Q: What surface of the target does the binder cover?

A: The target is a DUF1659 domain-containing protein from Thermotogota. The binder, an antibody Fv, is modelled over a strand, a helix and nearby loops. All structures and binding outcomes here are computed, not measured.

Q: The target sequence is: MGLNDPVNVDLTQKVAVLILDTGVLKNEKPVLKRIRFPVLSTATNQQVYDAAYALAEYTEYSVYDIEIQNMDSLDPID

The starting Fv, numbered sequentially along each chain, is: VH: EVQLQQSGPVLVKPGASVKISCKASGYTFTDSFMHWVRQSNGKSLEWIGRIDPEDGEASYKHNFKDKASLTVDKSSSTAYMELHSLTSEDSAVYYCARLLLDYWGQGTTLTVSS VL: QAVVTQESALTTSPGETVTLTCRSSTGAITESTPANWVQEKPDHLFTGLIAGTSIQLPGVPARFSGSLIGDKAALTITGAQTEDEAIYFCALWIDKEFVFGGGTKLTVL

Folding the sequences together gives this model.
């Protein structure tokens, strides 16, 4: 492995981020809470979205935003 | 690797209080609520309550409101459950678990014996 | 107070599909009462399988799936394996509390 070797991208981890609105303001900005949960690397964006809304039911808060964090490794091409 | 490491088994007499710890690693402690559950002989599971580690806000099943007190220490990524006024009926294995019930601690056996 | 009911025991064979069910005494299980499925293996080894009724958790074999069937939550094991012999608990989130079922002992020949 060396500088300038061609690489492939390998998605190895996918994490959904459920961002919740507490209903409280601080300095005129909403106070948010974040819950992170791992999802299958093959999960579709719609599956993650629906899952996050279902999981928000475990809280008293409303959904503010939903994000996906991906972690990829870069593997040299043979 | 998410791990929830609980404190060891406890043997106490009726009327005592105990404090059980649950140390989290492998994730950001404040990213998930922590639940507490017990399992009595006869295989039943009972939910005790949950705590938000970000602000320490806890809620309890109604029959545990006077039995359990949940706290957290963010600096050590550790959740605590204190159990009060113990009787033999409180003998059980106690677990911490993340919001999704995906990862559980190894359990803490509590024996209350006269 | 809500009561969550599961089959006490089920028997299956390797390669077969088996469905475990979970019913609430308070009514139909819906999106607002999401179900979790948890596996207990010997020595108090608890592992989550399904959250939010149908979300398969990472690291869980693909043969495990969760759904709603009529008024019940269901855990389906498609192509059961001998290592799937365990006790399976349903937990419902109802009125800001988890309510656990009594557990289903699954025997795989």

What comes of heavy-chain aspartate 31 to valine with glutamate 57 to threonine?

A: Predicted binding is essentially unchanged. Neither the start nor this candidate settles into a reliable pose, so there are no contacts to compare. The start remains the running best.

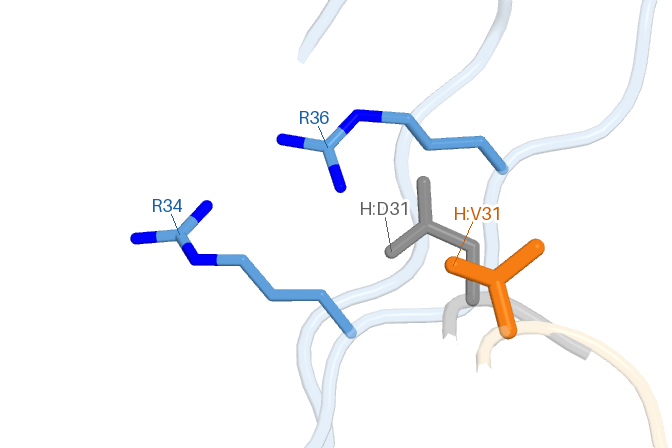
Heavy-chain aspartate 31 to valine near target Arg34 and Arg36, with the old side chain gray, the new orange and target residues blue. Throughout, dashed lines are the polar contacts of just the one model drawn; the text goes by what most predictions agree on, which may be fewer bonds.

Q: And light-chain serine 32 to histidine, in CDR-L1?

A: Predicted binding is improved. A credible pose emerges, with the histidine lying against target Glu57 and hydrogen-bonding to it. The longer side chain plausibly helps reach that carboxylate. This becomes the running best.

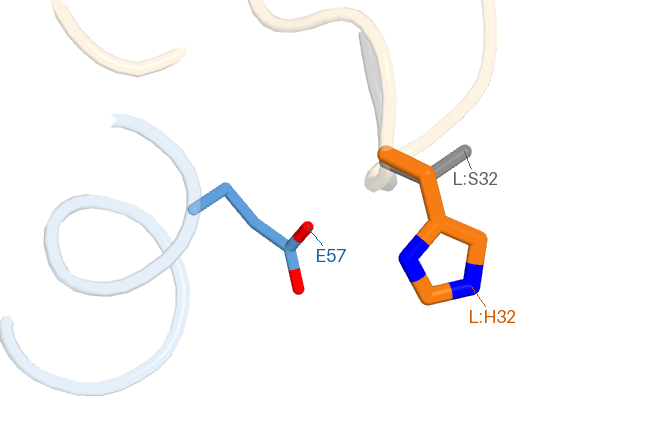
Light-chain serine 32 to histidine, with target Glu57.

Q: What about light-chain asparagine 36 to phenylalanine with proline 58 to valine?

A: The pair underperforms in silico and is dropped. Phenylalanine touches target Leu55 and Tyr58 but cannot make asparagine's hydrogen bond to that tyrosine. Valine, like proline, rests on target Pro38. Light-chain Gly52 also loses its backbone hydrogen bond to target Tyr58, and heavy-chain Arg50 its salt bridge to target Glu60. The polar losses may outweigh the added packing.

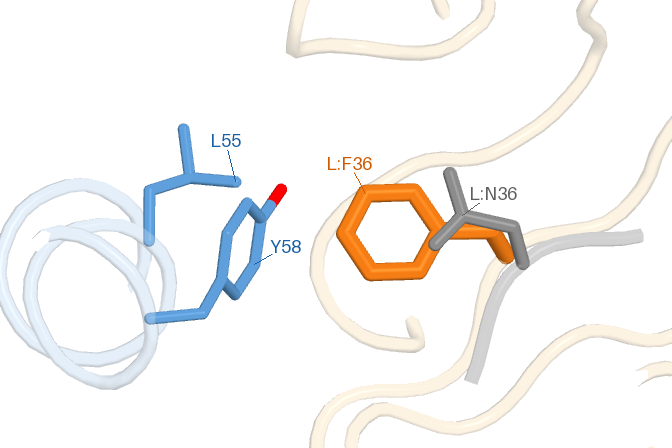
Light-chain asparagine 36 to phenylalanine, with target Leu55 and Tyr58.

Q: Heavy-chain aspartate 31 to glycine with light-chain histidine 32 to aspartate?

A: This is expected to hurt, so neither is kept. Glycine trades a salt bridge to target Arg36 for a backbone hydrogen bond, while the new aspartate puts negative charge beside target Glu57. Either could be costly, and contacts shift elsewhere too.

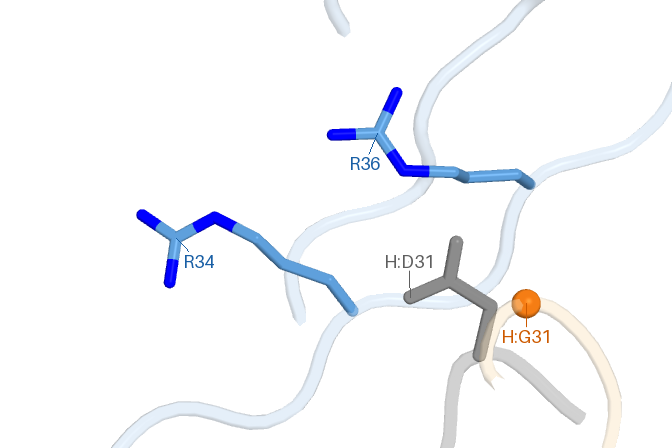
Heavy-chain aspartate 31 to glycine, with target Arg34 and Arg36.

Q: How does heavy-chain aspartate 55 to tryptophan fare with light-chain asparagine 36 to serine?

A: It is a predicted gain and the new running best. In CDR-H2, a salt bridge to target Lys33 gives way to a broad ring covering target Thr22, Val31 and Lys33, which may bury more nonpolar surface. Serine preserves the hydrogen bond to target Tyr58, and heavy-chain Thr30 gains a backbone hydrogen bond to target Lys33. The two mutations' shares cannot be separated.

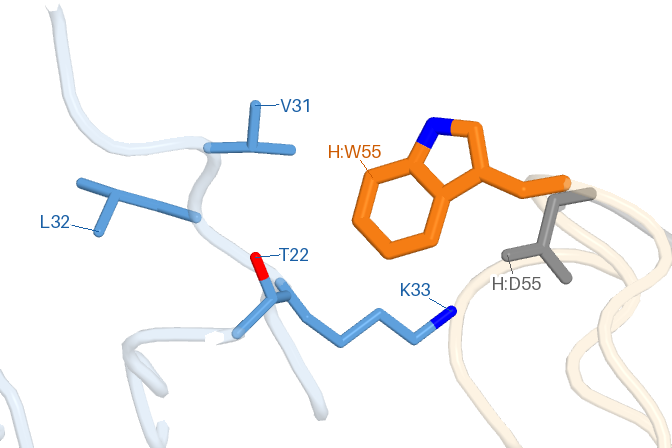
Heavy-chain aspartate 55 to tryptophan, with target Thr22, Val31 and Lys33.

Q: What does light-chain histidine 32 to alanine do?

A: Predicted binding is reduced, and histidine stays. Alanine only grazes target Glu57 and cannot replace the hydrogen bond. In this setting, new packing elsewhere on target Ile35 and Val39 apparently fails to compensate.

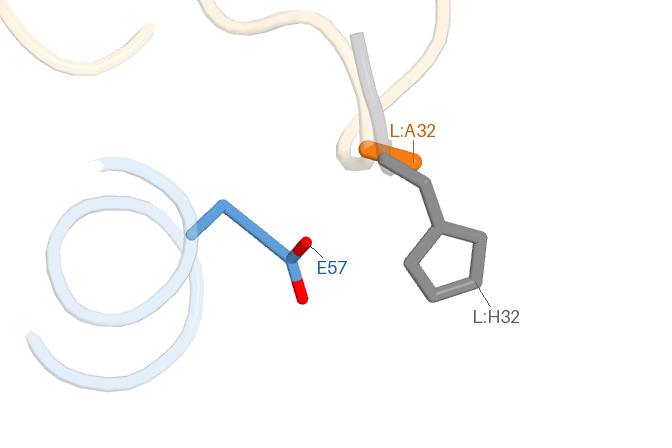
Light-chain histidine 32 to alanine, with target Glu57.

Q: Heavy-chain phenylalanine 33 to leucine with leucine 100 to lysine?

A: A large predicted loss rules this candidate out. Phenylalanine lay against target Lys33 and leucine against target Leu55, and now no dependable pose remains. Removing the ring or adding positive charge in CDR-H3 could be responsible.

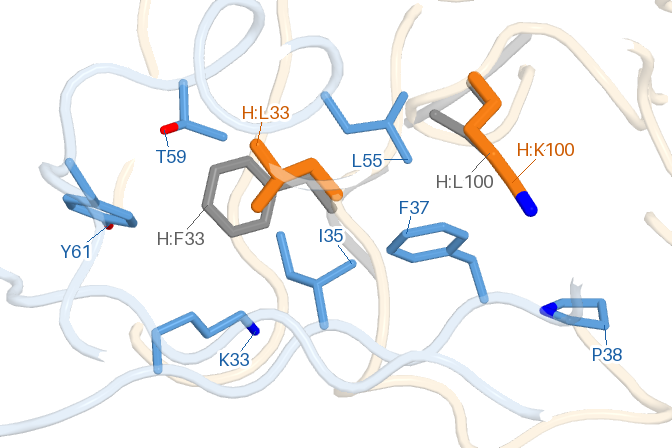
Heavy-chain phenylalanine 33 to leucine and leucine 100 to lysine, with target residues including Lys33, Ile35 and Leu55.

Q: And heavy-chain arginine 50 to isoleucine?

A: It is predicted to diminish binding, so arginine remains. The salt bridge to target Glu60 disappears, and isoleucine hardly reaches target Tyr58. Despite gains by its neighbours, this CDR-H2 position seems to need a long polar side chain.

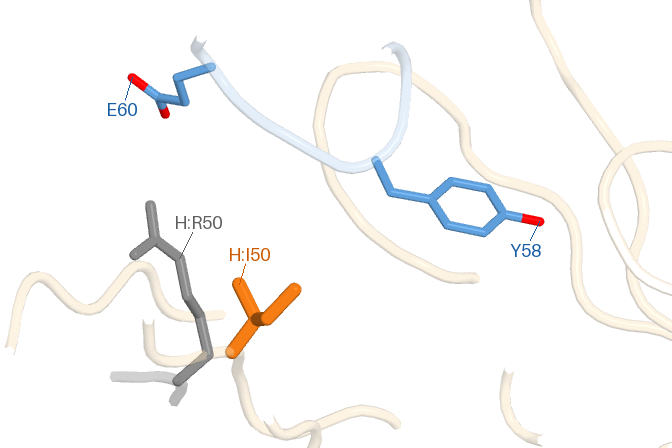
Heavy-chain arginine 50 to isoleucine, with target Tyr58 and Glu60.

Q: What about heavy-chain aspartate 31 to glutamate with leucine 100 to glutamate?

A: Together they outperform the running best in silico and replace it. Aspartate paired only with target Arg36. Glutamate, one carbon longer, forms salt bridges with both target Arg34 and Arg36, and its backbone hydrogen-bonds to the latter's. Position 100 moves from target Leu55 to Tyr58, while heavy-chain Arg50 gives up its bridge to target Glu60. The extra reach at 31 is a plausible cause, though it is not isolated.

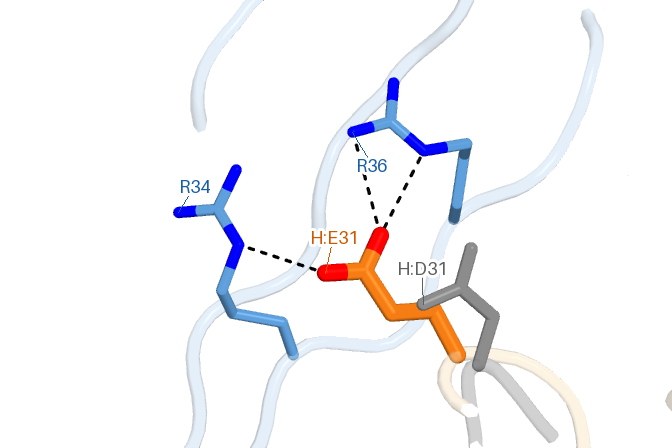
Heavy-chain aspartate 31 to glutamate, with target Arg34 and Arg36.

Q: Heavy-chain arginine 50 to lysine with aspartate 52 to threonine?

A: Predicted binding is sharply reduced, and both are discarded. Lysine keeps the hydrogen bond that arginine now makes to the backbone of target Tyr58. Threonine, however, loses aspartate's salt bridge and packing with target Lys33, and heavy-chain Thr30 lets go of that lysine too. This suggests the acid matters, without clearing the change at 50.

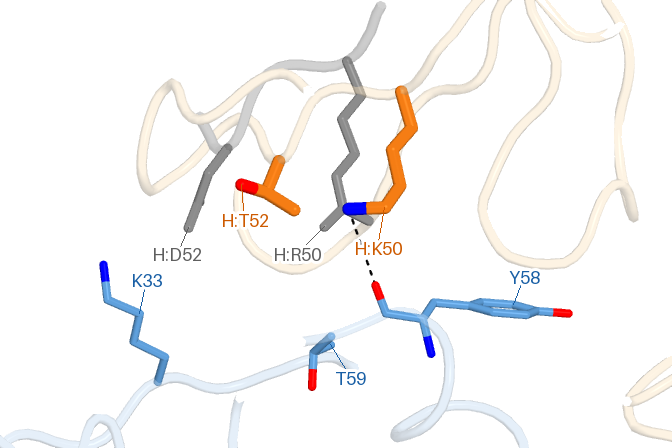
Heavy-chain arginine 50 to lysine and aspartate 52 to threonine, with target Lys33, Tyr58 and Thr59.

Q: How about heavy-chain threonine 28 to isoleucine with light-chain phenylalanine 98 to isoleucine?

A: The candidate underperforms in silico and is set aside. Position 28 goes from brushing target Arg36 to packing against it. But the CDR-L3 isoleucine loses the ring's contact with target Tyr58, as does heavy-chain Glu100. Uncovering that tyrosine may be the greater cost.

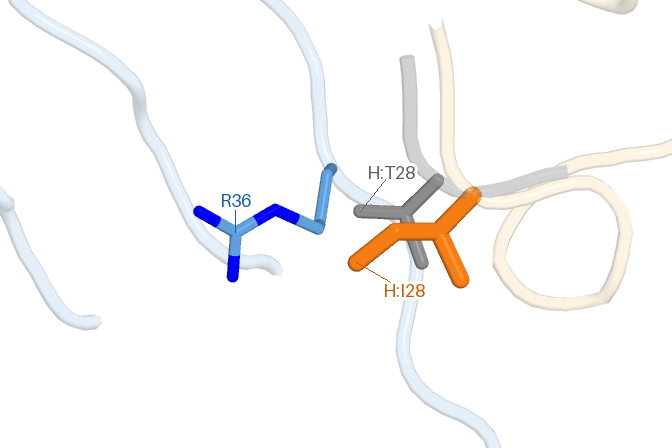
Heavy-chain threonine 28 to isoleucine, with target Arg36.

Q: Heavy-chain glutamate 31 to serine with light-chain proline 34 to aspartate?

A: This is expected to hurt badly and is not kept. The pose becomes uncertain. Serine has no charge for target Arg34 and Arg36, and aspartate would bring an acid to where proline nestled against target Glu57 and Tyr58. Either might unseat the binder.

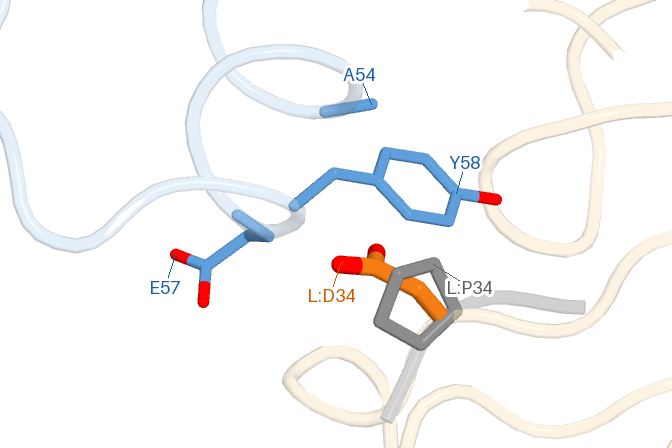
Light-chain proline 34 to aspartate, overlaid on the earlier design's pose, with target Ala54, Glu57 and Tyr58.

Q: What happens with heavy-chain aspartate 102 to serine and light-chain histidine 32 to alanine?

A: The combination is predicted to boost binding and becomes the running best. Neither residue at 102 holds a lasting target contact, and alanine again gives up the hydrogen bond to target Glu57. Elsewhere, heavy-chain Thr28 gains a hydrogen bond to target Arg36, and light-chain Ile55 meets target Ala54. The mutated residues' own contacts do not explain the result. Alanine alone was a predicted loss earlier, so its partner mutation or the changed background probably matters.

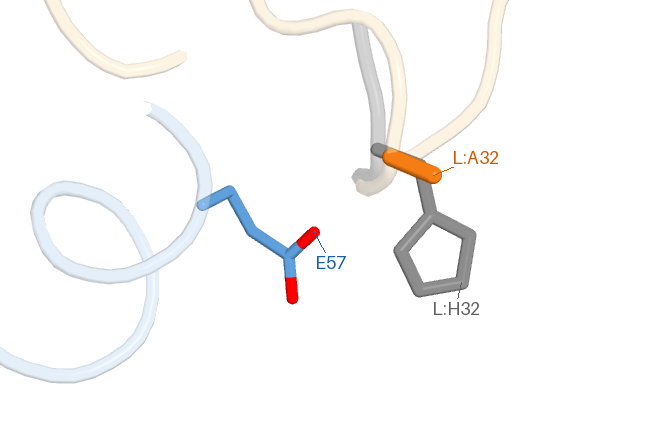
Light-chain histidine 32 to alanine, with target Glu57.

Q: And heavy-chain threonine 28 to serine?

A: Predicted binding is about the same, so the running best stands. Threonine's hydrogen bond to target Arg36 fades to a glancing contact, suggesting that it contributes little.

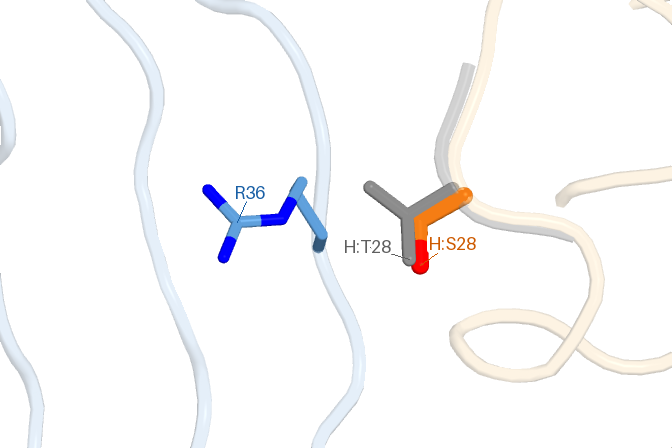
Heavy-chain threonine 28 to serine, with target Arg36.

Q: Heavy-chain glutamate 31 to isoleucine with arginine 50 to methionine?

A: The result is a steep predicted loss, and neither carries forward. No trustworthy pose survives. These nonpolar side chains can reproduce neither the salt bridges to target Arg34 and Arg36 nor the hydrogen bond to target Tyr58's backbone, though which matters more is unresolved.

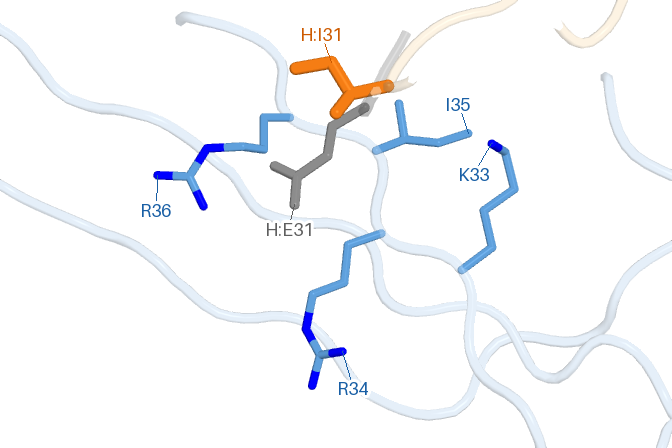
Heavy-chain glutamate 31 to isoleucine, with target Lys33, Arg34, Ile35 and Arg36.

Q: What about heavy-chain glutamate 54 to aspartate with light-chain proline 58 to valine?

A: Predicted binding is effectively unchanged, and the running best is retained. Aspartate forms a salt bridge with target Lys33, which glutamate scarcely touched, but heavy-chain Thr28 loses its hydrogen bond to target Arg36. Valine covers target Pro38, Val39 and Leu40 as proline did. An additional salt bridge need not bring a net gain.

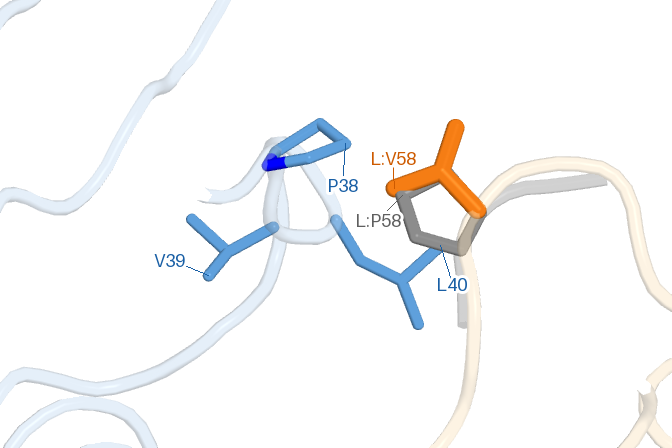
Light-chain proline 58 to valine, with target Pro38, Val39 and Leu40.

Q: Which design is best overall?

A: The one with heavy-chain Glu31, Trp55, Glu100 and Ser102, and light-chain Ala32 and Ser36. It far outperforms the start in silico, and its interface is modelled with confidence.

Its sequence is: VH: EVQLQQSGPVLVKPGASVKISCKASGYTFTESFMHWVRQSNGKSLEWIGRIDPEWGEASYKHNFKDKASLTVDKSSSTAYMELHSLTSEDSAVYYCARLELSYWGQGTTLTVSS VL: QAVVTQESALTTSPGETVTLTCRSSTGAITEATPASWVQEKPDHLFTGLIAGTSIQLPGVPARFSGSLIGDKAALTITGAQTEDEAIYFCALWIDKEFVFGGGTKLTVL

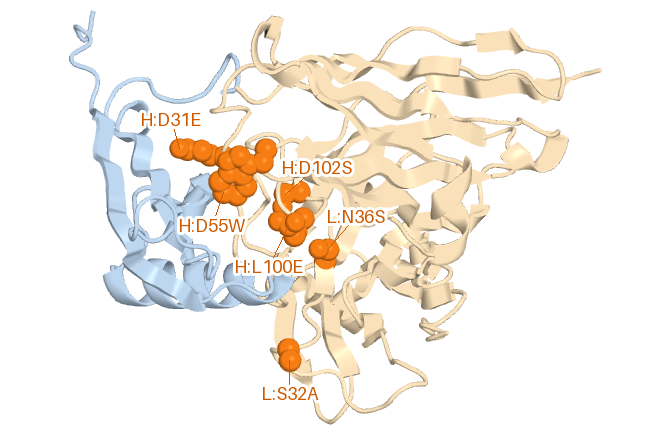
The final complex, with the target pale blue, the binder pale orange and side chains that differ from the start as orange spheres.

Q: What does this target want from a binder?

A: Along the target's basic strand, the predictions favor heavy-chain acids: Glu31 spanning target Arg34 and Arg36, and Asp52 pairing with target Lys33. Beside them they favor heavy-chain rings, with Trp55 over target Thr22, Val31 and Lys33, and Phe33 on target Ile35 and Thr59.

On the helix, they favor enclosing target Tyr58 with light-chain Pro34, Trp93 and Phe98 and heavy-chain Glu100, while heavy-chain Arg50 hydrogen-bonds to its backbone. Nonpolar light-chain Ile55 and Pro58 cover the neighbouring helix surface and target residues 38 to 40.

They disfavor acids beside target Glu57, nonpolar replacements for heavy-chain Arg50, and removing the favored acids or rings. Heavy-chain 28 and 54 and light-chain 58 appear to tolerate modest changes, and light-chain 32 depends on context. Most mutations come in pairs, so these preferences remain inferences.